Q: The target is a putative pre-16S rRNA nuclease from Mycobacteriales.

Target sequence: MTPAAAGRPGRVLGIDVGSVRIGVAVCDPDRILATPVETVTRTPGGSADVDRITALTGEYEAVAVVIGMPRTLRNTAGPAADAARSFGTAIAESIAPVPVEYFDERFTTVTAQQALRASGRSVKSSRGVIDQAAAVAILQGWLDAGR

Starting binder: SFKERFKRFQNYIRYEMRENRKNSKNREILREFYLALIIFYLAFQEKEDDDDDDDDEVEDALEILKIYAKYFRDRFPDANFDFAFEYIEFYKEQ

Backbone model:
């Protein structure tokens, strides 16, 4: 099938990979606006997190998955970058042939997230919000940079 | 409803993103405003689901959203944003 020839670029999933939780966002088929979807709990030693992302990819009929990377250049170390890369490899294997792309994060929305984080010192209420907002920021940045 | 108003905000932002496709400065402002709206929306939903007695996180998100809404209105005077700004202030009124 030829999605580009059908006139619409297709939906894309955006992923913010954290140590405890994963934020998920999706865009419209025309790739104008990213929207929050849900927060997925990491499952070290298991596959429930990968399985959930795979299910969401299918549910939204996403034609690509974009994963945020916390690096500006080539990263050779750092647990966060390693974890994101390992998760992305697992996702790519699970959703093949849907491609996985990585997007180098920018700080375009850091002020709003930082202000919320600073004001919301309660651990129980802000973590999911931050994760989904970060996923929207990643996907929206990718949309704006790629077109 | 709150969800319906959020959807109206999303539709408006989508329209403005499309109209400002070639203006990277304006798209950056729109993106920041939209993310402030997302944070407020998600904080509010989490509060309702949790029956939480702590309103500070929702109020902080609302104050940030108000700052960006004012900045957006000052930069885009012809934008039809009044209903959105009035909604934000109505929610904050005692």
């Amino acid at each position: 099938m030829t999605p580009a020839a059908a006139g619409r670029p297709g939906r894309v999933l955006g992923i913010d990979v954290g140590s405890v939780r994963i934020g998920v966002a999706v865009c419209d088929p025309d790739r104008i606006l990213a929207t929050p979807v849900e927060t997925v709990t990491r499952t070290p030693g298991g596959s429930a997190d990968v399985d959930r992302i795979t299910a969401l990819t299918g549910e939204y009929e996403a034609v690509a998955v974009v994963i945020g990377m916390p690096r500006t250049l080539r990263n050779t170390a750092g647990p966060a970058a390693d974890a994101a890369r390992s998760f992305g490899t697992a996702i790519a294997e699970s959703i093949a042939p849907v491609p996985v792309e990585y997007f180098d994060e920018r700080f375009t929305t850091v002020t709003a997230q930082q202000a919320l984080r600073a004001s919301g010192r309660s651990v129980k209420s802000s973590r999911g919000v931050i994760d989904q907002a970060a996923a929207v920021a990643i996907l929206q940045g990718w949309l704006d940079a790629g077109r | 409803s709150f969800k319906e108003r959020f959807k109206r905000f999303q539709n408006y932002i989508r329209y403005e993103m499309r109209e400002n496709r070639k203006n990277s400065k304006n798209r950056e402002i729109l993106r920041e405003f939209y993310l402030a709206l997302i944070i407020f929306y998600l904080a509010f939903q989490e509060k309702e689901d949790d029956d939480d007695d702590d309103d500070d996180e929702v109020e902080d998100a609302l104050e940030i959203l108000k700052i960006y809404a004012k900045y957006f209105r000052d930069r885009f005077p012809d934008a039809n944003f009044d209903f959105a700004f009035e909604y934000i202030e109505f929610y904050k009124e005692q």

A: All structures and outcomes here are computed predictions, not measurements.

Q: Is Y34L, in the binder's second helix, predicted to engage the target more strongly?

A: No, far less strongly. Binder Tyr34 lies against target Leu33 and hydrogen-bonds to the backbone of target Ala34. With leucine, no reliable pose emerges, leaving the cause unclear. The starting design remains the current lead.

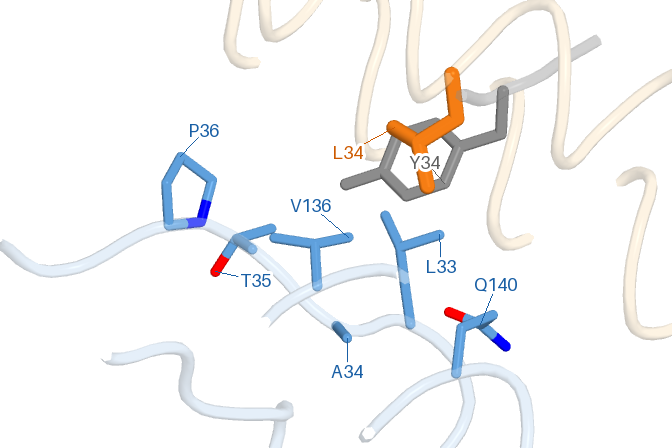
Y34L near target Leu33 and Ala34, with the old side chain gray, the new orange and target residues blue. Throughout, dashed lines are the polar contacts of just the one model drawn; the text counts only contacts that most of the models share.

Q: Do R18W and I39V leave predicted binding unchanged?

A: Yes, essentially. In the first helix, tryptophan rests on target Ile32, which arginine only grazes. In the second, the smaller valine trades target Val129 and Ala133 for Leu116. Neither substitution is kept.

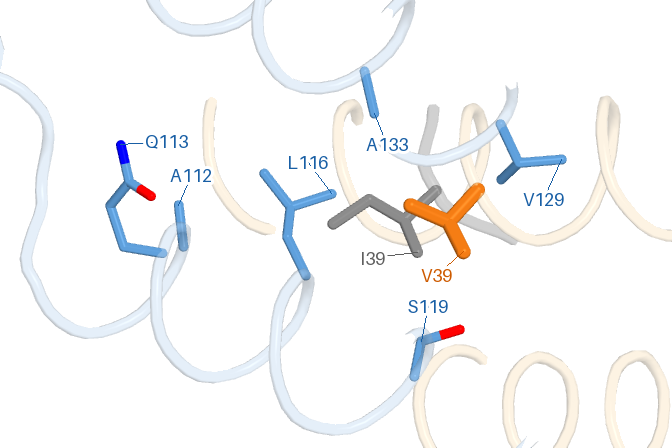
I39V with target Leu116, Val129 and Ala133.

Q: Comment on whether R14Q with E32Q favours binding.

A: The pair is predicted to make little difference and is dropped. Binder Gln14 retains arginine's contacts with target Ile32 and Leu33, which apparently need no charge. Binder Gln32 leaves target Thr108 and skims Thr109.

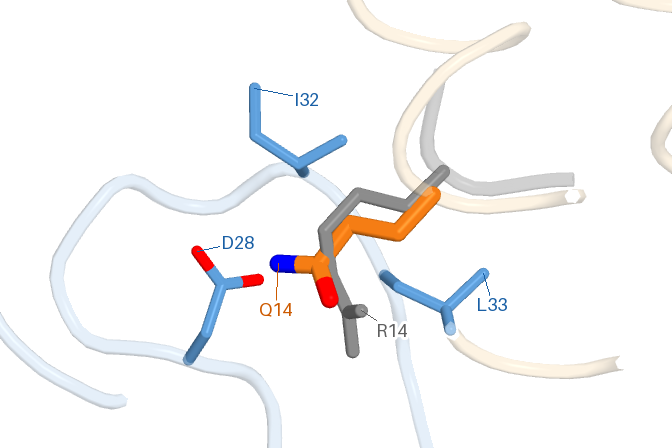
R14Q with target Asp28, Ile32 and Leu33.

Q: Should Y34N strengthen engagement?

A: Yes, predicted binding is stronger, making this the current lead. Asparagine loses tyrosine's hydrogen bond and only brushes target Leu33 and Ala34, while binder Ile13 gains contact with Leu33. Since leucine fares badly here, a small polar side chain may let its neighbours settle better.

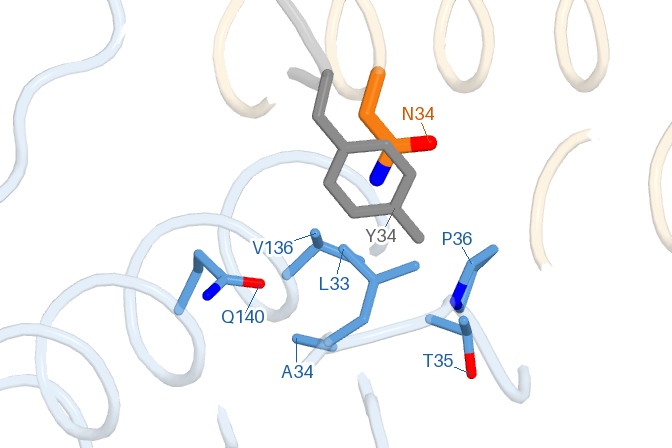
Y34N with target Leu33, Ala34 and Pro36.

Q: Does E32M leave binding unchanged in the model?

A: Yes, roughly, and it is not kept. In the current lead, binder Glu32 hydrogen-bonds to the backbone of target Thr111 and Ala112. Methionine only packs against them, suggesting those bonds are replaceable.

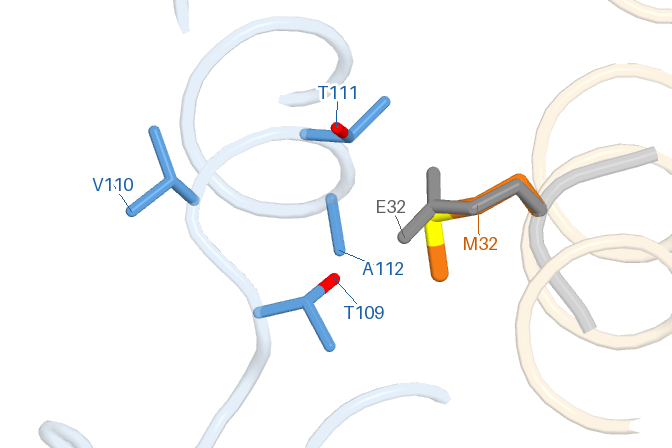
E32M with target Thr109, Thr111 and Ala112.

Q: Do E46S and E57F favour or disfavour binding?

A: They favour it in the prediction, and both join the current lead. Binder Glu46 contacts target Arg127, whereas serine just grazes Ser125 and Val129. In the third helix, Phe57 exchanges glutamate's salt bridge to Arg127 for packing against target Leu116, Arg121, Ser126 and Val129. Covering that partly hydrophobic patch plausibly helps, though neither substitution is tested alone.

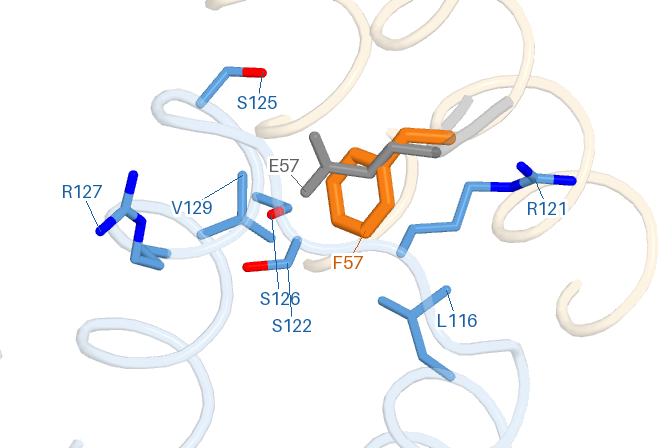
E57F with target Leu116, Arg121, Arg127 and Val129.

Q: Are A36L and I38L expected to tighten binding?

A: No, to weaken it greatly, so both are discarded. Binder Leu36 loses alanine's faint contact with target Ala112, while Leu38 meets target Pro36 and Val136 as isoleucine does. Binder Tyr68 also leaves Ala112. Added bulk may shift the helices, but the contacts offer little explanation.

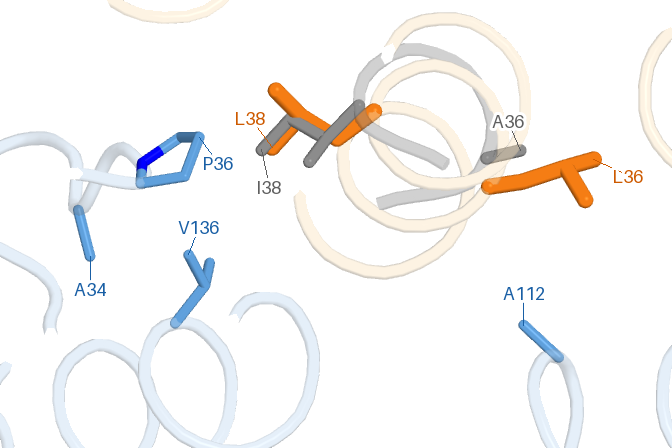
I38L and A36L with target Pro36, Ala112 and Val136.

Q: Is predicted binding unchanged by I13L with L42A?

A: No, it falls sharply, and the current lead stands. Binder Leu13 loosens isoleucine's hold on target Leu33. Binder Ala42 keeps target Val129 but cannot reach Pro36 and Gln132 as leucine does. Either loss of hydrophobic packing could be responsible.

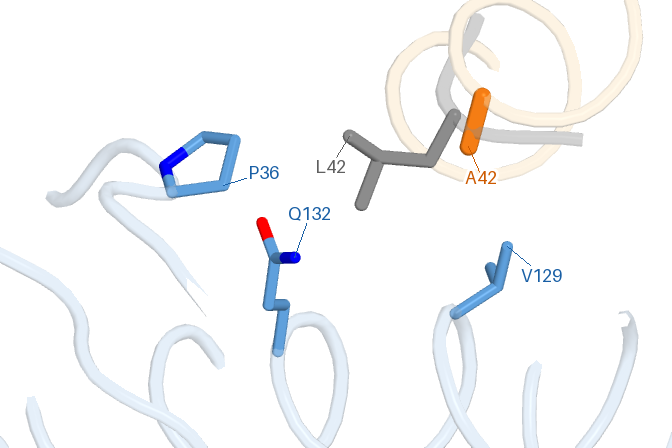
L42A with target Pro36, Val129 and Gln132.

Q: Comment on N34D together with L42M.

A: They strongly disfavour predicted binding and are dropped. Binder Asp34 skims target Leu33 and Ala34 like asparagine, and Met42 retains leucine's partners, although binder Ile38 loses target Val136. A charge beside a hydrophobic surface or a more flexible side chain might cost something, but the contacts cannot decide.

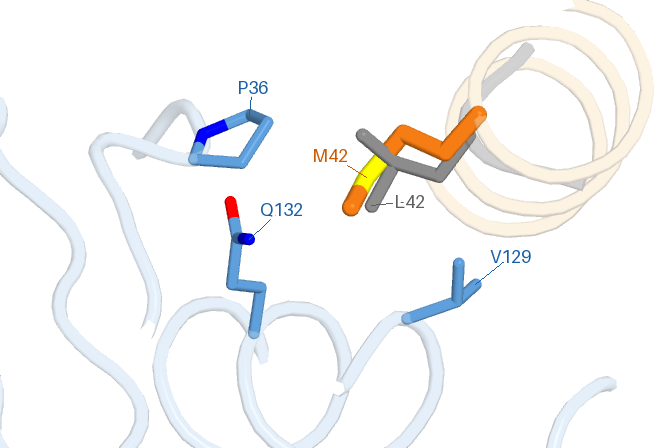
L42M with target Pro36, Val129 and Gln132.

Q: Will R31E and D60A let the modelled binder engage more strongly?

A: Yes, more strongly, and both enter the current lead. Binder Glu31 still touches target Gln140, but replaces arginine's salt bridge to Asp144 with a like-charge approach. Binder Ala60 stays against target Arg121, losing aspartate's salt bridge there and its hydrogen bond to Ser119. These losses do not explain the gain, though a new salt bridge from binder Glu48 to target Arg127 may contribute.

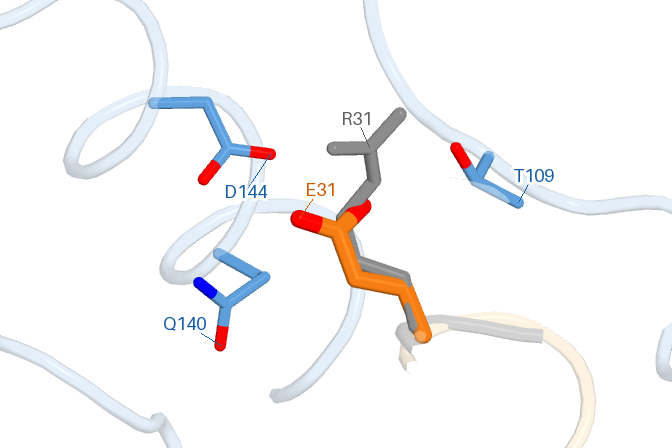
R31E with target Thr109, Gln140 and Asp144.

Q: Does R14Y leave computed binding unchanged?

A: Yes, about unchanged, so arginine stays. Tyrosine replaces the salt bridge to target Asp28 with a hydrogen bond and still covers Ile32 and Leu33. Both side chains offer a nonpolar surface and a polar tip.

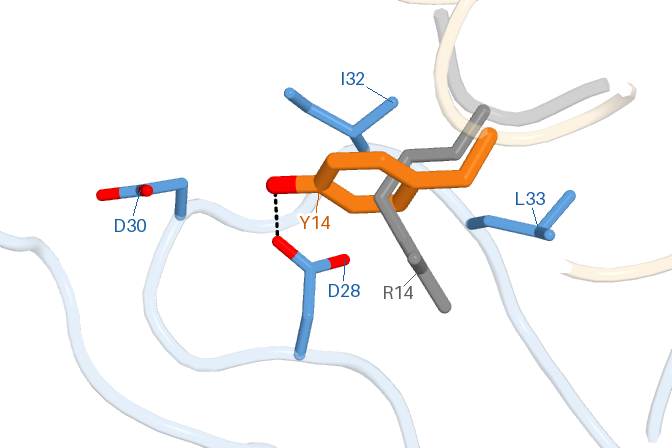
R14Y with target Asp28, Ile32 and Leu33.

Q: Do M17N and F57Q favour or disfavour binding?

A: They are predicted to disfavour it heavily, and neither is kept. Binder Asn17 settles on target Ile32, one of several residues methionine brushes. Binder Gln57 only skims the patch around target Leu116 and Val129 that phenylalanine covers. Losing the ring is a likely, though unisolated, cause.

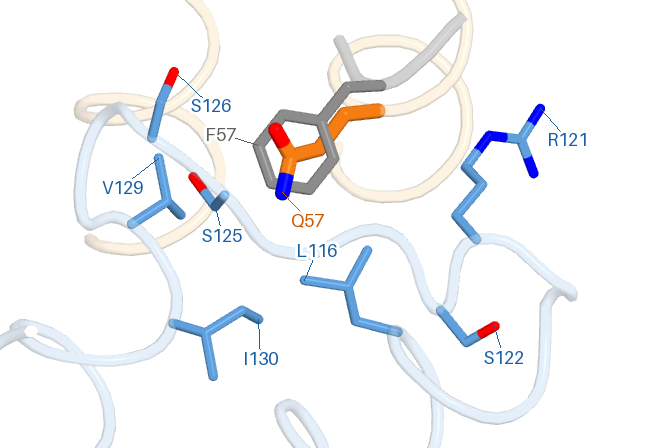
F57Q with target Leu116, Ser125 and Val129.

Q: Does R14Y with E93L strengthen predicted engagement?

A: No, it stays about the same, as does the current lead. Binder Tyr14 again hydrogen-bonds to target Asp28. Position 93, in the binder's fourth helix, makes no lasting target contact as either residue.

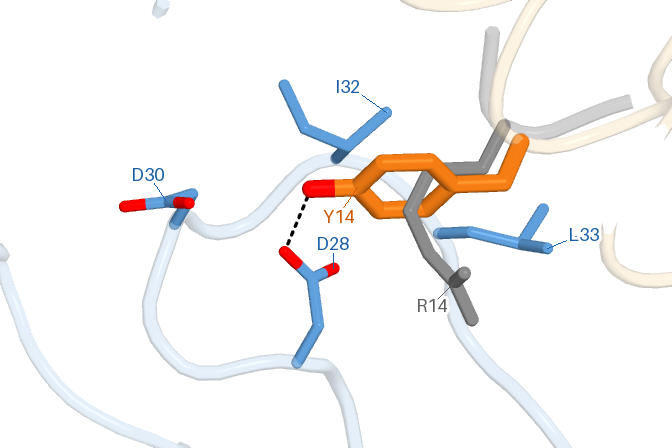
R14Y with target Asp28, Asp30, Ile32 and Leu33.

Q: Do Q10H and E48L leave binding unchanged?

A: No, predicted binding drops steeply, and both are discarded. Binder His10 sits more closely than glutamine against target Leu33 and Thr35. In the binder's acidic loop, however, Leu48 loses glutamate's salt bridge to target Arg127, and binder Asp51 and Asp54 lose theirs too. Disrupting this cluster may explain the drop.

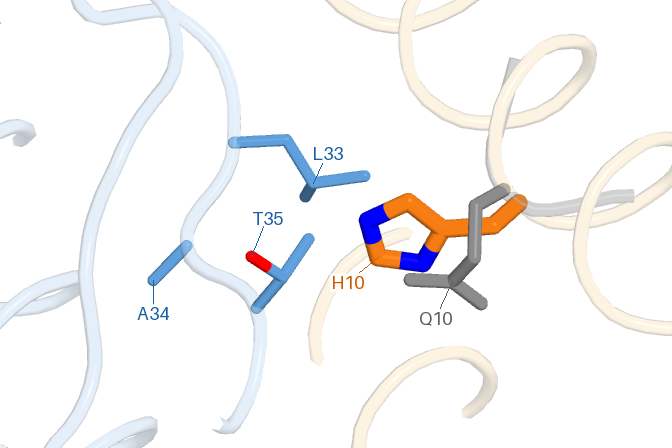
Q10H with target Leu33, Ala34 and Thr35.

Q: Comment on A43G with D53H.

A: They markedly disfavour modelled binding and are not kept. Binder Gly43 grazes target Val129 as alanine does, while His53 loses a backbone hydrogen bond to target Ser125. Binder Ser46 and Glu48 also lose packing against target Arg127. Glycine may loosen the helix, or histidine may unsettle the acidic stretch.

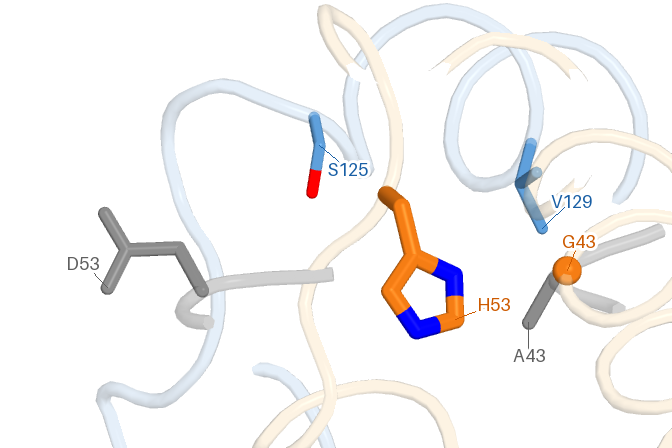
D53H and A43G with target Ser125 and Val129, the old binder overlaid on the new pose.

Q: Which design is best overall?

A: The one carrying R31E, Y34N, E46S, E57F and D60A. It is predicted to bind far better than the start, with a confidently modelled interface.

Final binder: SFKERFKRFQNYIRYEMRENRKNSKNREILEEFNLALIIFYLAFQSKEDDDDDDDDFVEAALEILKIYAKYFRDRFPDANFDFAFEYIEFYKEQ

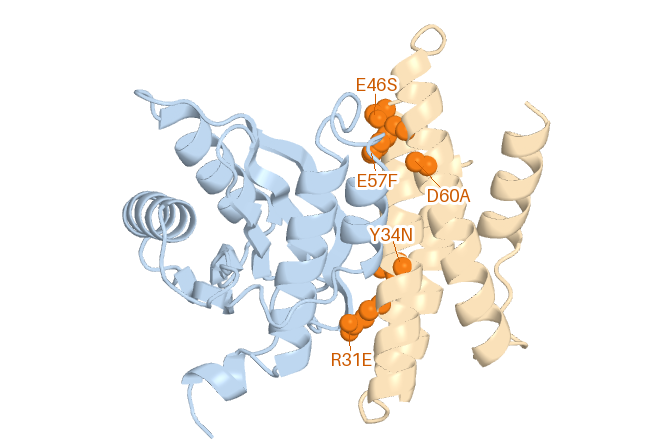
The final complex, with the target pale blue, the binder pale orange and changed side chains as orange spheres.

Q: What does this target want from a binder?

A: The predictions favour a hydrophobic centre, with binder Leu35, Ile38, Ile39 and Leu42 over target Pro36, Val129, Ala133 and Val136. Alongside, binder Ile13 covers target Leu33, aromatic Phe57 covers Leu116 and Val129, and Ile64 and Tyr68 meet Ala112. Acidic binder residues at 48, 51 and 54 suit target Arg127, and position 34 does best with small, neutral, polar asparagine. Binder positions 14 and 32 are more tolerant, and the salt bridges from 31 and 60 appear dispensable.

The predictions argue against leucine at binder position 34. With less certainty, since these substitutions come in pairs, they also discourage aspartate there, reshaping positions 36, 38, 42 or 43, replacing Phe57 with a polar residue, and removing charge from the acidic stretch.